Side-chain swaps in a minibinder against an OmpR/PhoB-type domain

The target is a bacterial OmpR/PhoB-type domain-containing protein, and the sequence used here may be just one domain of it. The binding site spans helices, strands and loops, and mixes hydrophobic side chains with polar and charged ones.

Target sequence: MLFEAFLQRPGQLLSKAQLEDRLYAFDTEIDSNTIEVHVSRLRKKLGHDVIETSRGLGYRLGAA

The starting design is a helical minibinder of 85 residues: SIELKNALSALVNILKSQGDMESIVQFFDDLKGVEELPKEERKANAADGLILALIFLNQGGSKLSKKEKKDVFKVIKLLKKIVKQ

The predicted pose of the binder on its target:
Amino acid sequence: MLFEAFLQRPGQLLSKAQLEDRLYAFDTEIDSNTIEVHVSRLRKKLGHDVIETSRGLGYRLGAA
Amino acid sequence: SIELKNALSALVNILKSQGDMESIVQFFDDLKGVEELPKEERKANAADGLILALIFLNQGGSKLSKKEKKDVFKVIKLLKKIVKQ
Repeated sequence: MLFEAFLQRPGQLLSKAQLEDRLYAFDTEIDSNTIEVHVSRLRKKLGHDVIETSRGLGYRLGAA
Repeated sequence: SIELKNALSALVNILKSQGDMESIVQFFDDLKGVEELPKEERKANAADGLILALIFLNQGGSKLSKKEKKDVFKVIKLLKKIVKQ
């Protein structure tokens, strides 16, 4: 498996589609609706500011 | 497994070196106990960790050493196994 494409976009928002593709590359099929459930779970556990999202644009770690 | 706990310890150390990631550090440290959970919770928590690790890698992966990237990928691979159980 080539990880270079996976790592070549530092600091960029990670879209739901990109996240699905990367999970698929690890032979893990998690669709966009399921990703949203897990992001919601993470925010509940970590605090709502830890993961930034713009609808349709993707995810990144927020400012501390 | 000892392999997962060791991989998570390495990731925790990487996260500590980034500064101001206390909740994320605690999350992955707690994930060392994921295999003790009932199957449904085990898979859900592993998927949480997998997604967070991918977001972290995308955000800061270029700043990581070759070894540090390998350590993060090890966690991803091991969590994937749990998700697929």

All structures and binding outcomes here are computed estimates, and none has been measured. Each variant is made from the best design so far, called the reference, and compared with it.

What does Asp48Leu + Phe73Tyr do to the starting design? It is predicted to weaken binding. Asp48, on the binder's third helix, hydrogen-bonds to target His38 and forms salt bridges with Arg41 and Lys45, which leucine cannot do. Phe73, on the fourth helix, lies against target Phe3, Phe6, Leu7 and Phe26. The variant cannot be placed reliably on the target, so its contacts are unknown, and either swap could be responsible.

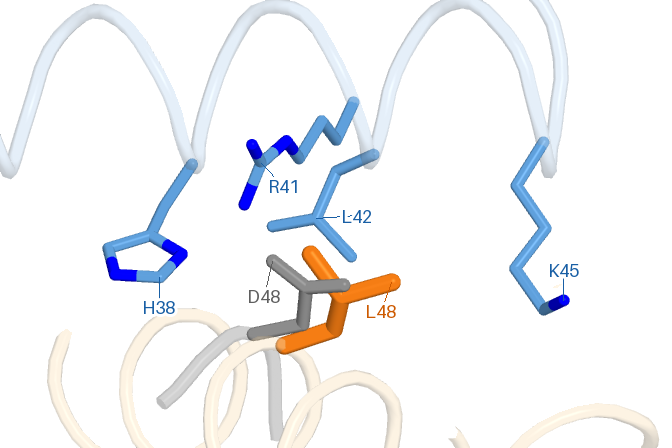
Asp48Leu is shown with the old side chain in gray, the new one in orange, and target His38, Arg41, Leu42 and Lys45 in blue. Dashes in these pictures mark polar contacts in a single prediction; the text follows the consensus of the predictions, so the two can differ.

How does Gln59Tyr, further along the third helix, fare? The prediction hardly moves, and the reference stays. Glutamine rests against target Leu61 and shares a backbone hydrogen bond with Gly11. Tyrosine loses that bond but touches both residues, which may amount to an even trade.

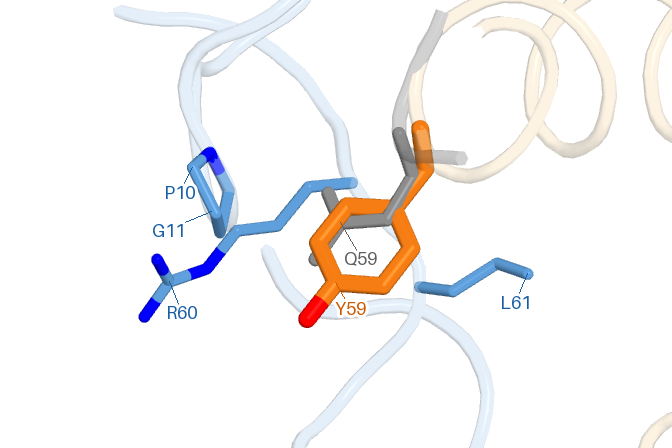
Gln59Tyr is shown beside target Pro10, Gly11, Arg60 and Leu61.

What about Lys80Ala, on the fourth helix? This variant comes out far ahead in the prediction and becomes the reference. Lysine lies against target Phe26 and hydrogen-bonds to its backbone, whereas alanine only grazes Phe26 and Thr28. Contacts with target Phe3, Leu7 and Gly11 also drop away, so the contacts alone do not explain the gain. Perhaps a small side chain lets the helix settle more comfortably against the target.

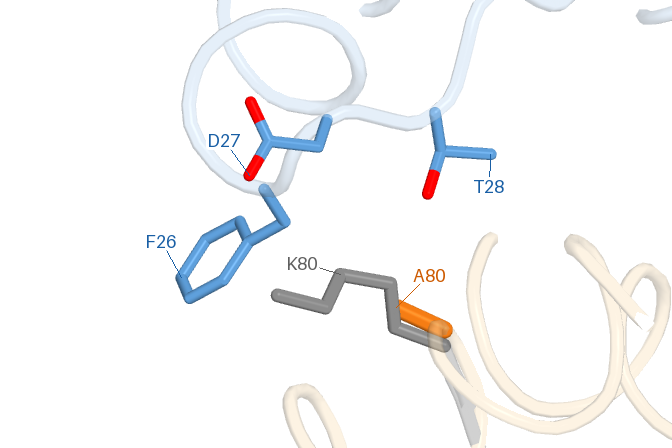
Lys80Ala is shown with target Phe26, Asp27 and Thr28.

What happens with Ile55Val + Ile76Val? The variant is a poorer predicted binder and is set aside. Each swap removes one carbon. On the third helix, Val55 still reaches target Arg60 and Leu61 but loses Tyr59, while on the fourth, Val76 keeps its contact with target Phe26. Looser packing at position 55 is a plausible cause, though neither swap is tested alone.

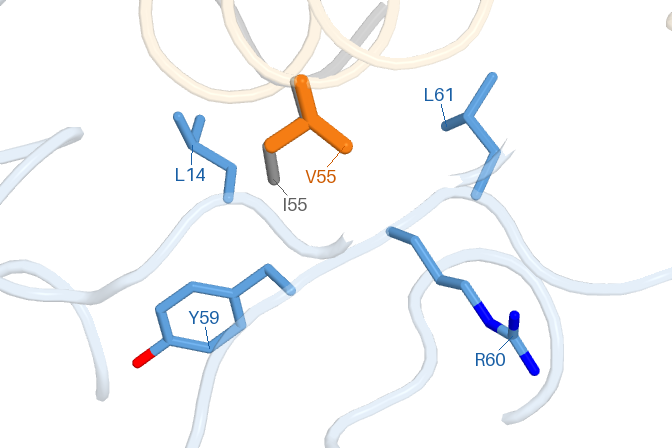
Ile55Val is shown among target Leu14, Tyr59, Arg60 and Leu61.

Where does Asn58Tyr + Lys63Val land? It comes out behind in the prediction. On the third helix, Asn58 hydrogen-bonds to target Arg22 and the backbone of Gln12. Tyrosine keeps the Arg22 bond and adds contacts with target Arg9 and Gly11, but gives up the bond to Gln12, which may matter more. Binder position 63 has no lasting contact as either lysine or valine, although an indirect effect remains possible.

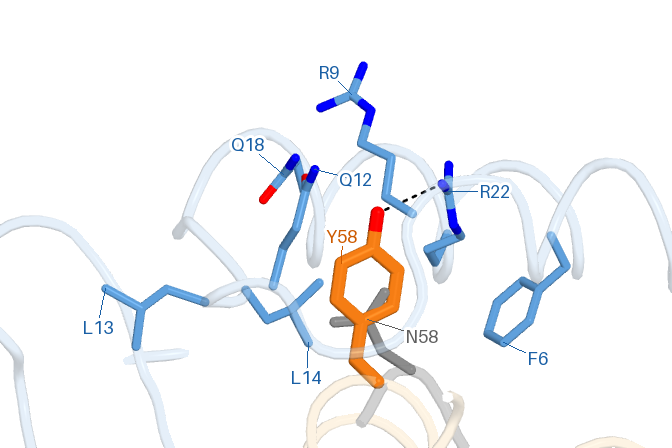
Asn58Tyr is shown with target residues including Arg9, Gln12, Leu14 and Arg22.

How does Ile51Trp + Lys84Asn compare? It is predicted to bind much more weakly. The binder's Ile51, in the middle of the third helix, sits against target Ile35 and His38. Tryptophan also reaches Leu19, Glu20 and Leu23, but binder Leu54 loses target Leu19 and Arg22, suggesting that the large ring crowds its neighbour. Near the binder's end, Asn84 replaces lysine's packing against target Asp27 with hydrogen bonds to that residue's backbone and to Thr28. New contacts need not mean a better fit.

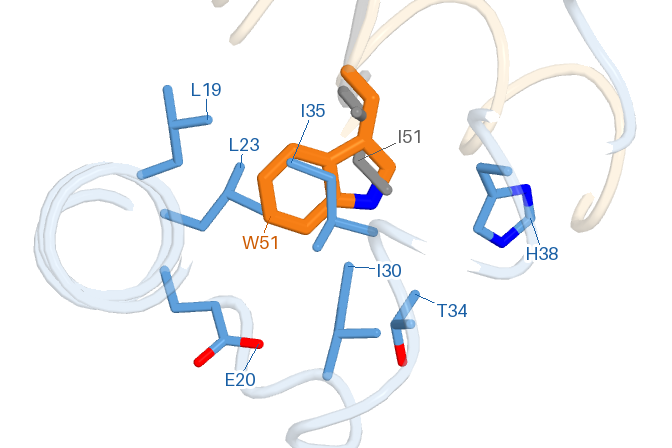
Ile51Trp is shown with target residues including Leu19, Glu20, Leu23, Ile35 and His38.

What follows from Ala47Met + Ile76Glu? The pair is predicted to strengthen binding, and both swaps enter the reference. On the third helix, Ala47 touches only target His38, while the longer, flexible methionine also reaches Leu23. Glu76 rests against target Phe26, as isoleucine does. Elsewhere, binder Leu50 gains target Phe26, binder Ile51 gains target Leu23, and binder Asn58 adds a hydrogen bond to the backbone of target Leu13. Fuller hydrophobic packing may explain the gain, but the credit belongs to the pair.

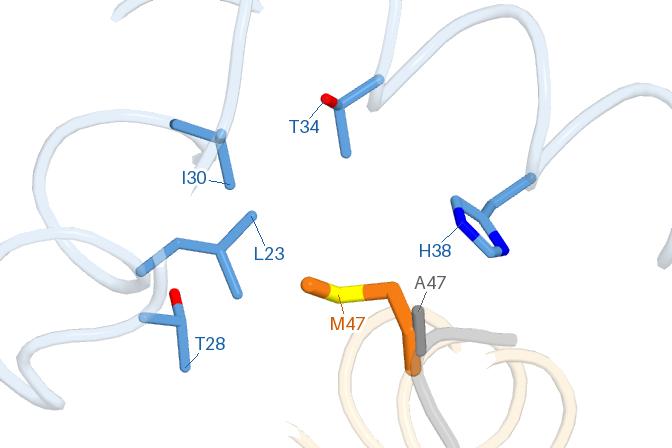
Ala47Met is shown with target Leu23, Thr28, Ile30, Thr34 and His38.

What is the effect of Asp20Val + Gly60Tyr? The variant is a better predicted binder and takes over as the reference. In a binder loop, Asp20 only brushes target Ala64, and valine brushes Leu61 as well. On the third helix, Gly60 has no lasting contact and tyrosine just skims target Leu61. The clearer change is at binder Met21, which now lies against target Asp49, Val50 and Gly62, so the benefit may come indirectly from a repositioned loop.

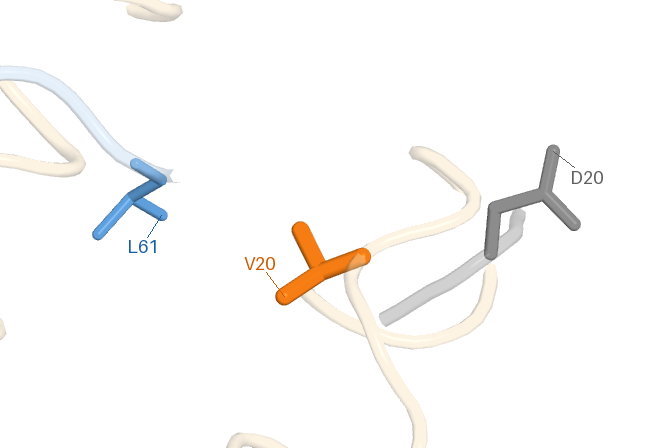
Asp20Val is shown near target Leu61, with the old binder laid onto the new pose.

And Val20Trp + Gln59Trp? This variant falls far behind in the prediction. In the current reference, Gln59 hydrogen-bonds to the backbone of target Leu61. Trp59 keeps the packing against target Gln12, Arg60 and Leu61 but loses that bond. Trp20 presses on Leu61 too, while binder Met21 loses its recently gained contacts. Either loss could matter, and since tyrosine at 59 is tolerated in the starting design, an aromatic ring there is not a sufficient explanation.

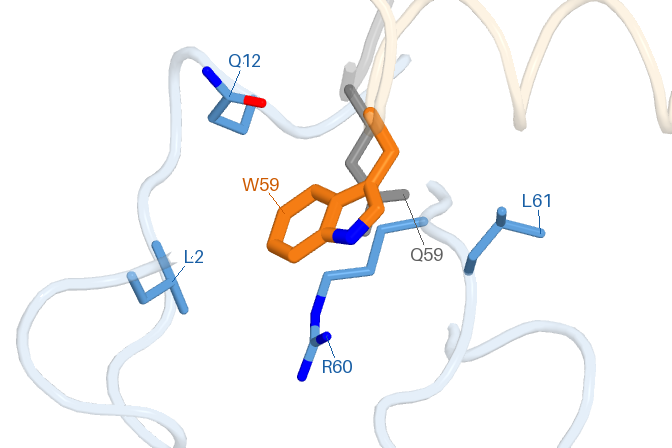
Gln59Trp is shown with target Leu2, Gln12, Arg60 and Leu61.

What do the acidic side chains of Ala44Glu + Asn45Asp bring to the third helix? Predicted binding is about the same, so neither is kept. Where alanine makes only glancing contact, Glu44 hydrogen-bonds to target His38 and lies against Arg41. Asp45 exchanges a hydrogen bond to target Lys45 for salt bridges with Arg41 and Lys45. The charges are complementary, but the cost of drawing them out of water may cancel the benefit.

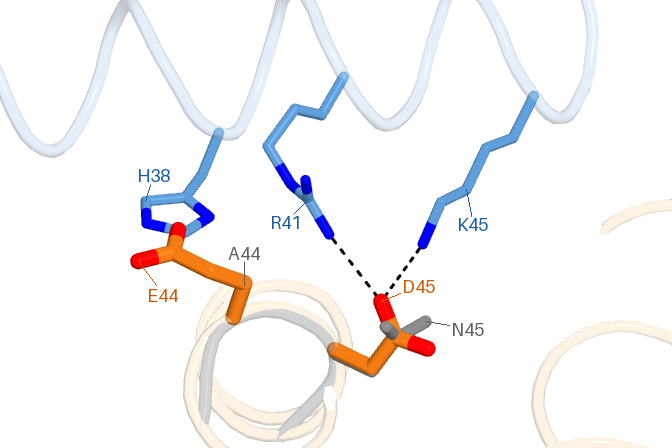
Ala44Glu + Asn45Asp is shown with target His38, Arg41 and Lys45.

How does Lys84Gln turn out? It is roughly level with the reference in the prediction and is not carried forward. Glutamine retains the hydrogen bond to the backbone of target Phe26 but loses lysine's packing against Asp27 and Thr28, which suggests that this packing contributes little.

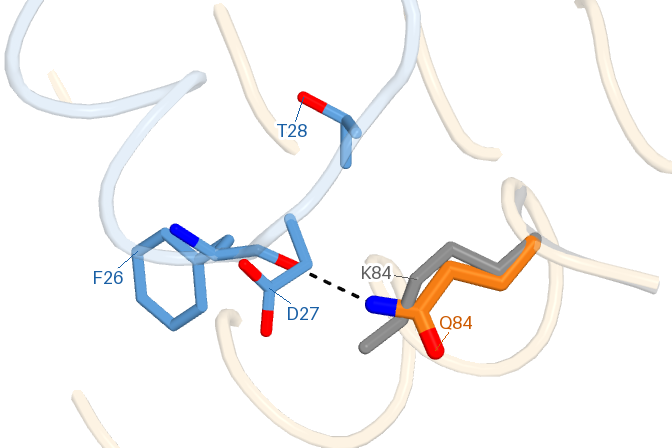
Lys84Gln is shown beside target Phe26, Asp27 and Thr28.

What does Phe27Gln do on the binder's second helix? It leaves predicted binding essentially unchanged, and the reference stands. Phenylalanine touches target Leu42 and Leu46, while glutamine touches only Leu46. Binder Asp48 and Leu52 also cover target Leu42, perhaps making the ring dispensable.

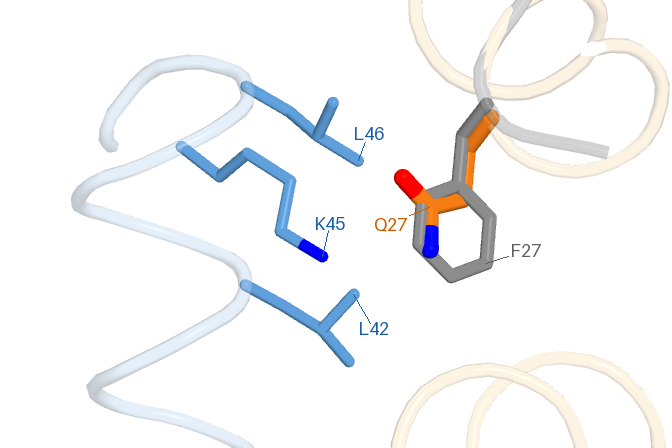
Phe27Gln is shown with target Leu42, Lys45 and Leu46.

Where does Gly19Ser + Asn58Ser stand? It is a much poorer predicted binder. Binder loop position 19 only grazes target Ala64 with either residue. Ser58 touches target Phe6 and Leu14 but lacks asparagine's hydrogen bonds to the backbone of Gln12 and Leu13. Together with the tyrosine variant, this suggests that asparagine has the length and polar groups to suit that backbone, although both variants carry a second swap.

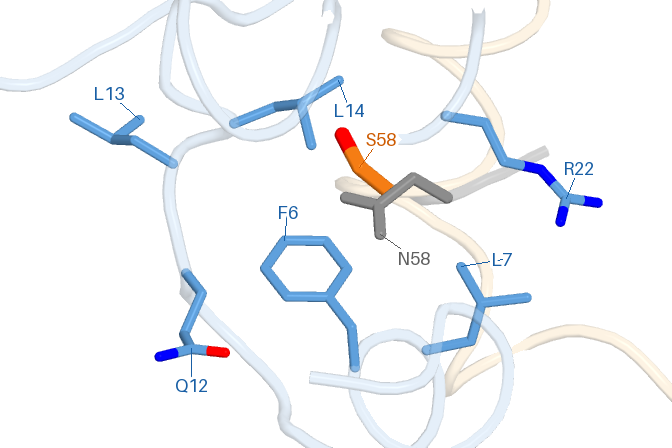
Asn58Ser is shown with target residues including Phe6, Gln12, Leu13 and Leu14.

How does Asn6Ser + Ser23Ala measure up? It comes out about even in the prediction, so the reference is unchanged. Position 6, on the binder's first helix, has no lasting target contact with either side chain. On the second helix, serine and alanine at position 23 both just brush target Leu46 and Val50, so the hydroxyl group appears to add little.

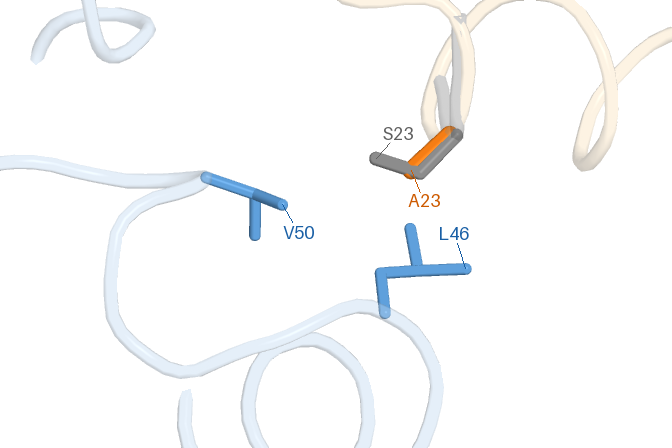
Ser23Ala is shown near target Leu46 and Val50.

What comes of Ala80Tyr? It is predicted to weaken binding greatly. Like alanine in the reference, tyrosine rests against target Phe26, and it adds a hydrogen bond to that residue's backbone. However, binder Phe73 and Glu76 both lose Phe26, and binder Val83 loses target Thr28. Lysine and tyrosine each make the backbone bond and each fare far worse than alanine, so bulk here probably costs more than the bond returns.

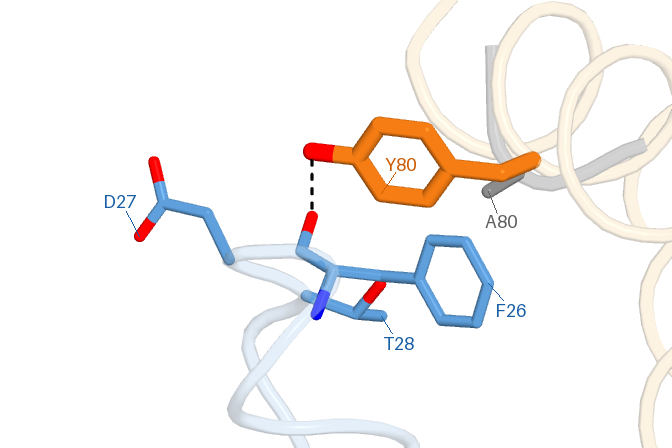
Ala80Tyr is shown with target Phe26, Asp27 and Thr28.

What happens with Asp48Pro + Ile51Lys, both on the third helix? The variant is predicted to bind far more weakly. Proline cannot supply aspartate's salt bridges to target Arg41 and Lys45, and it tends to disrupt helices. Lysine puts a charge where isoleucine nestles against target Leu23, Ile35 and His38. Either could be costly, but the modelled complex is too uncertain to show the new contacts.

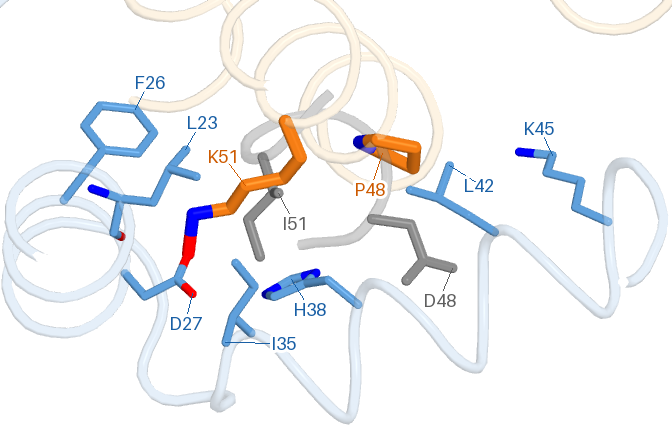
Asp48Pro + Ile51Lys is shown with target residues including Leu23, Ile35, His38, Leu42 and Lys45.

The best design overall carries Asp20Val + Ala47Met + Gly60Tyr + Ile76Glu + Lys80Ala. It is a far better predicted binder than the starting design, and its interface is modelled with confidence.

Final sequence: SIELKNALSALVNILKSQGVMESIVQFFDDLKGVEELPKEERKANAMDGLILALIFLNQYGSKLSKKEKKDVFKVEKLLAKIVKQ

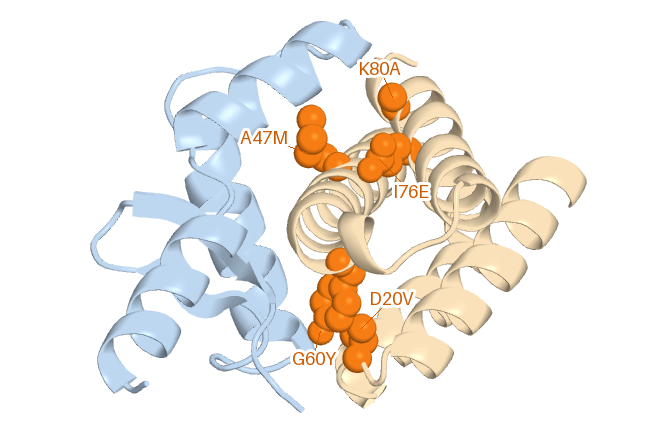
The whole final complex is shown with the target in pale blue, the binder in pale orange, and the side chains that differ from the start as orange spheres.

So what does this target want from a binder? The predictions favor an interface carried by the binder's third helix. Its medium-sized hydrophobic residues, Met47, Leu50, Ile51, Leu52, Leu54 and Ile55, cover target Leu19, Leu23, Ile35, Leu42 and Leu61. Polar anchors accompany them: binder Asp48 faces target His38, Arg41 and Lys45, while the amides of binder Asn58 and Gln59 bond to the target's backbone. On the fourth helix, the predictions favor a small residue at position 80, with binder Phe73 and Glu76 resting against target Phe26. They also favor the binder's Val20 and Tyr60 as a pair, with Met21 lying against the target.

The clearest thing to avoid is bulk at binder position 80. On the less direct evidence of paired swaps, the predictions also disfavor removing the acid at 48, placing a large ring or a charge at 51, shortening Ile55, replacing Asn58, and putting tryptophan at both 20 and 59. Binder positions 6, 23 and 27 tolerate the swaps tried, as 84 tolerates glutamine, and extra acidic side chains at 44 and 45 bring no predicted gain.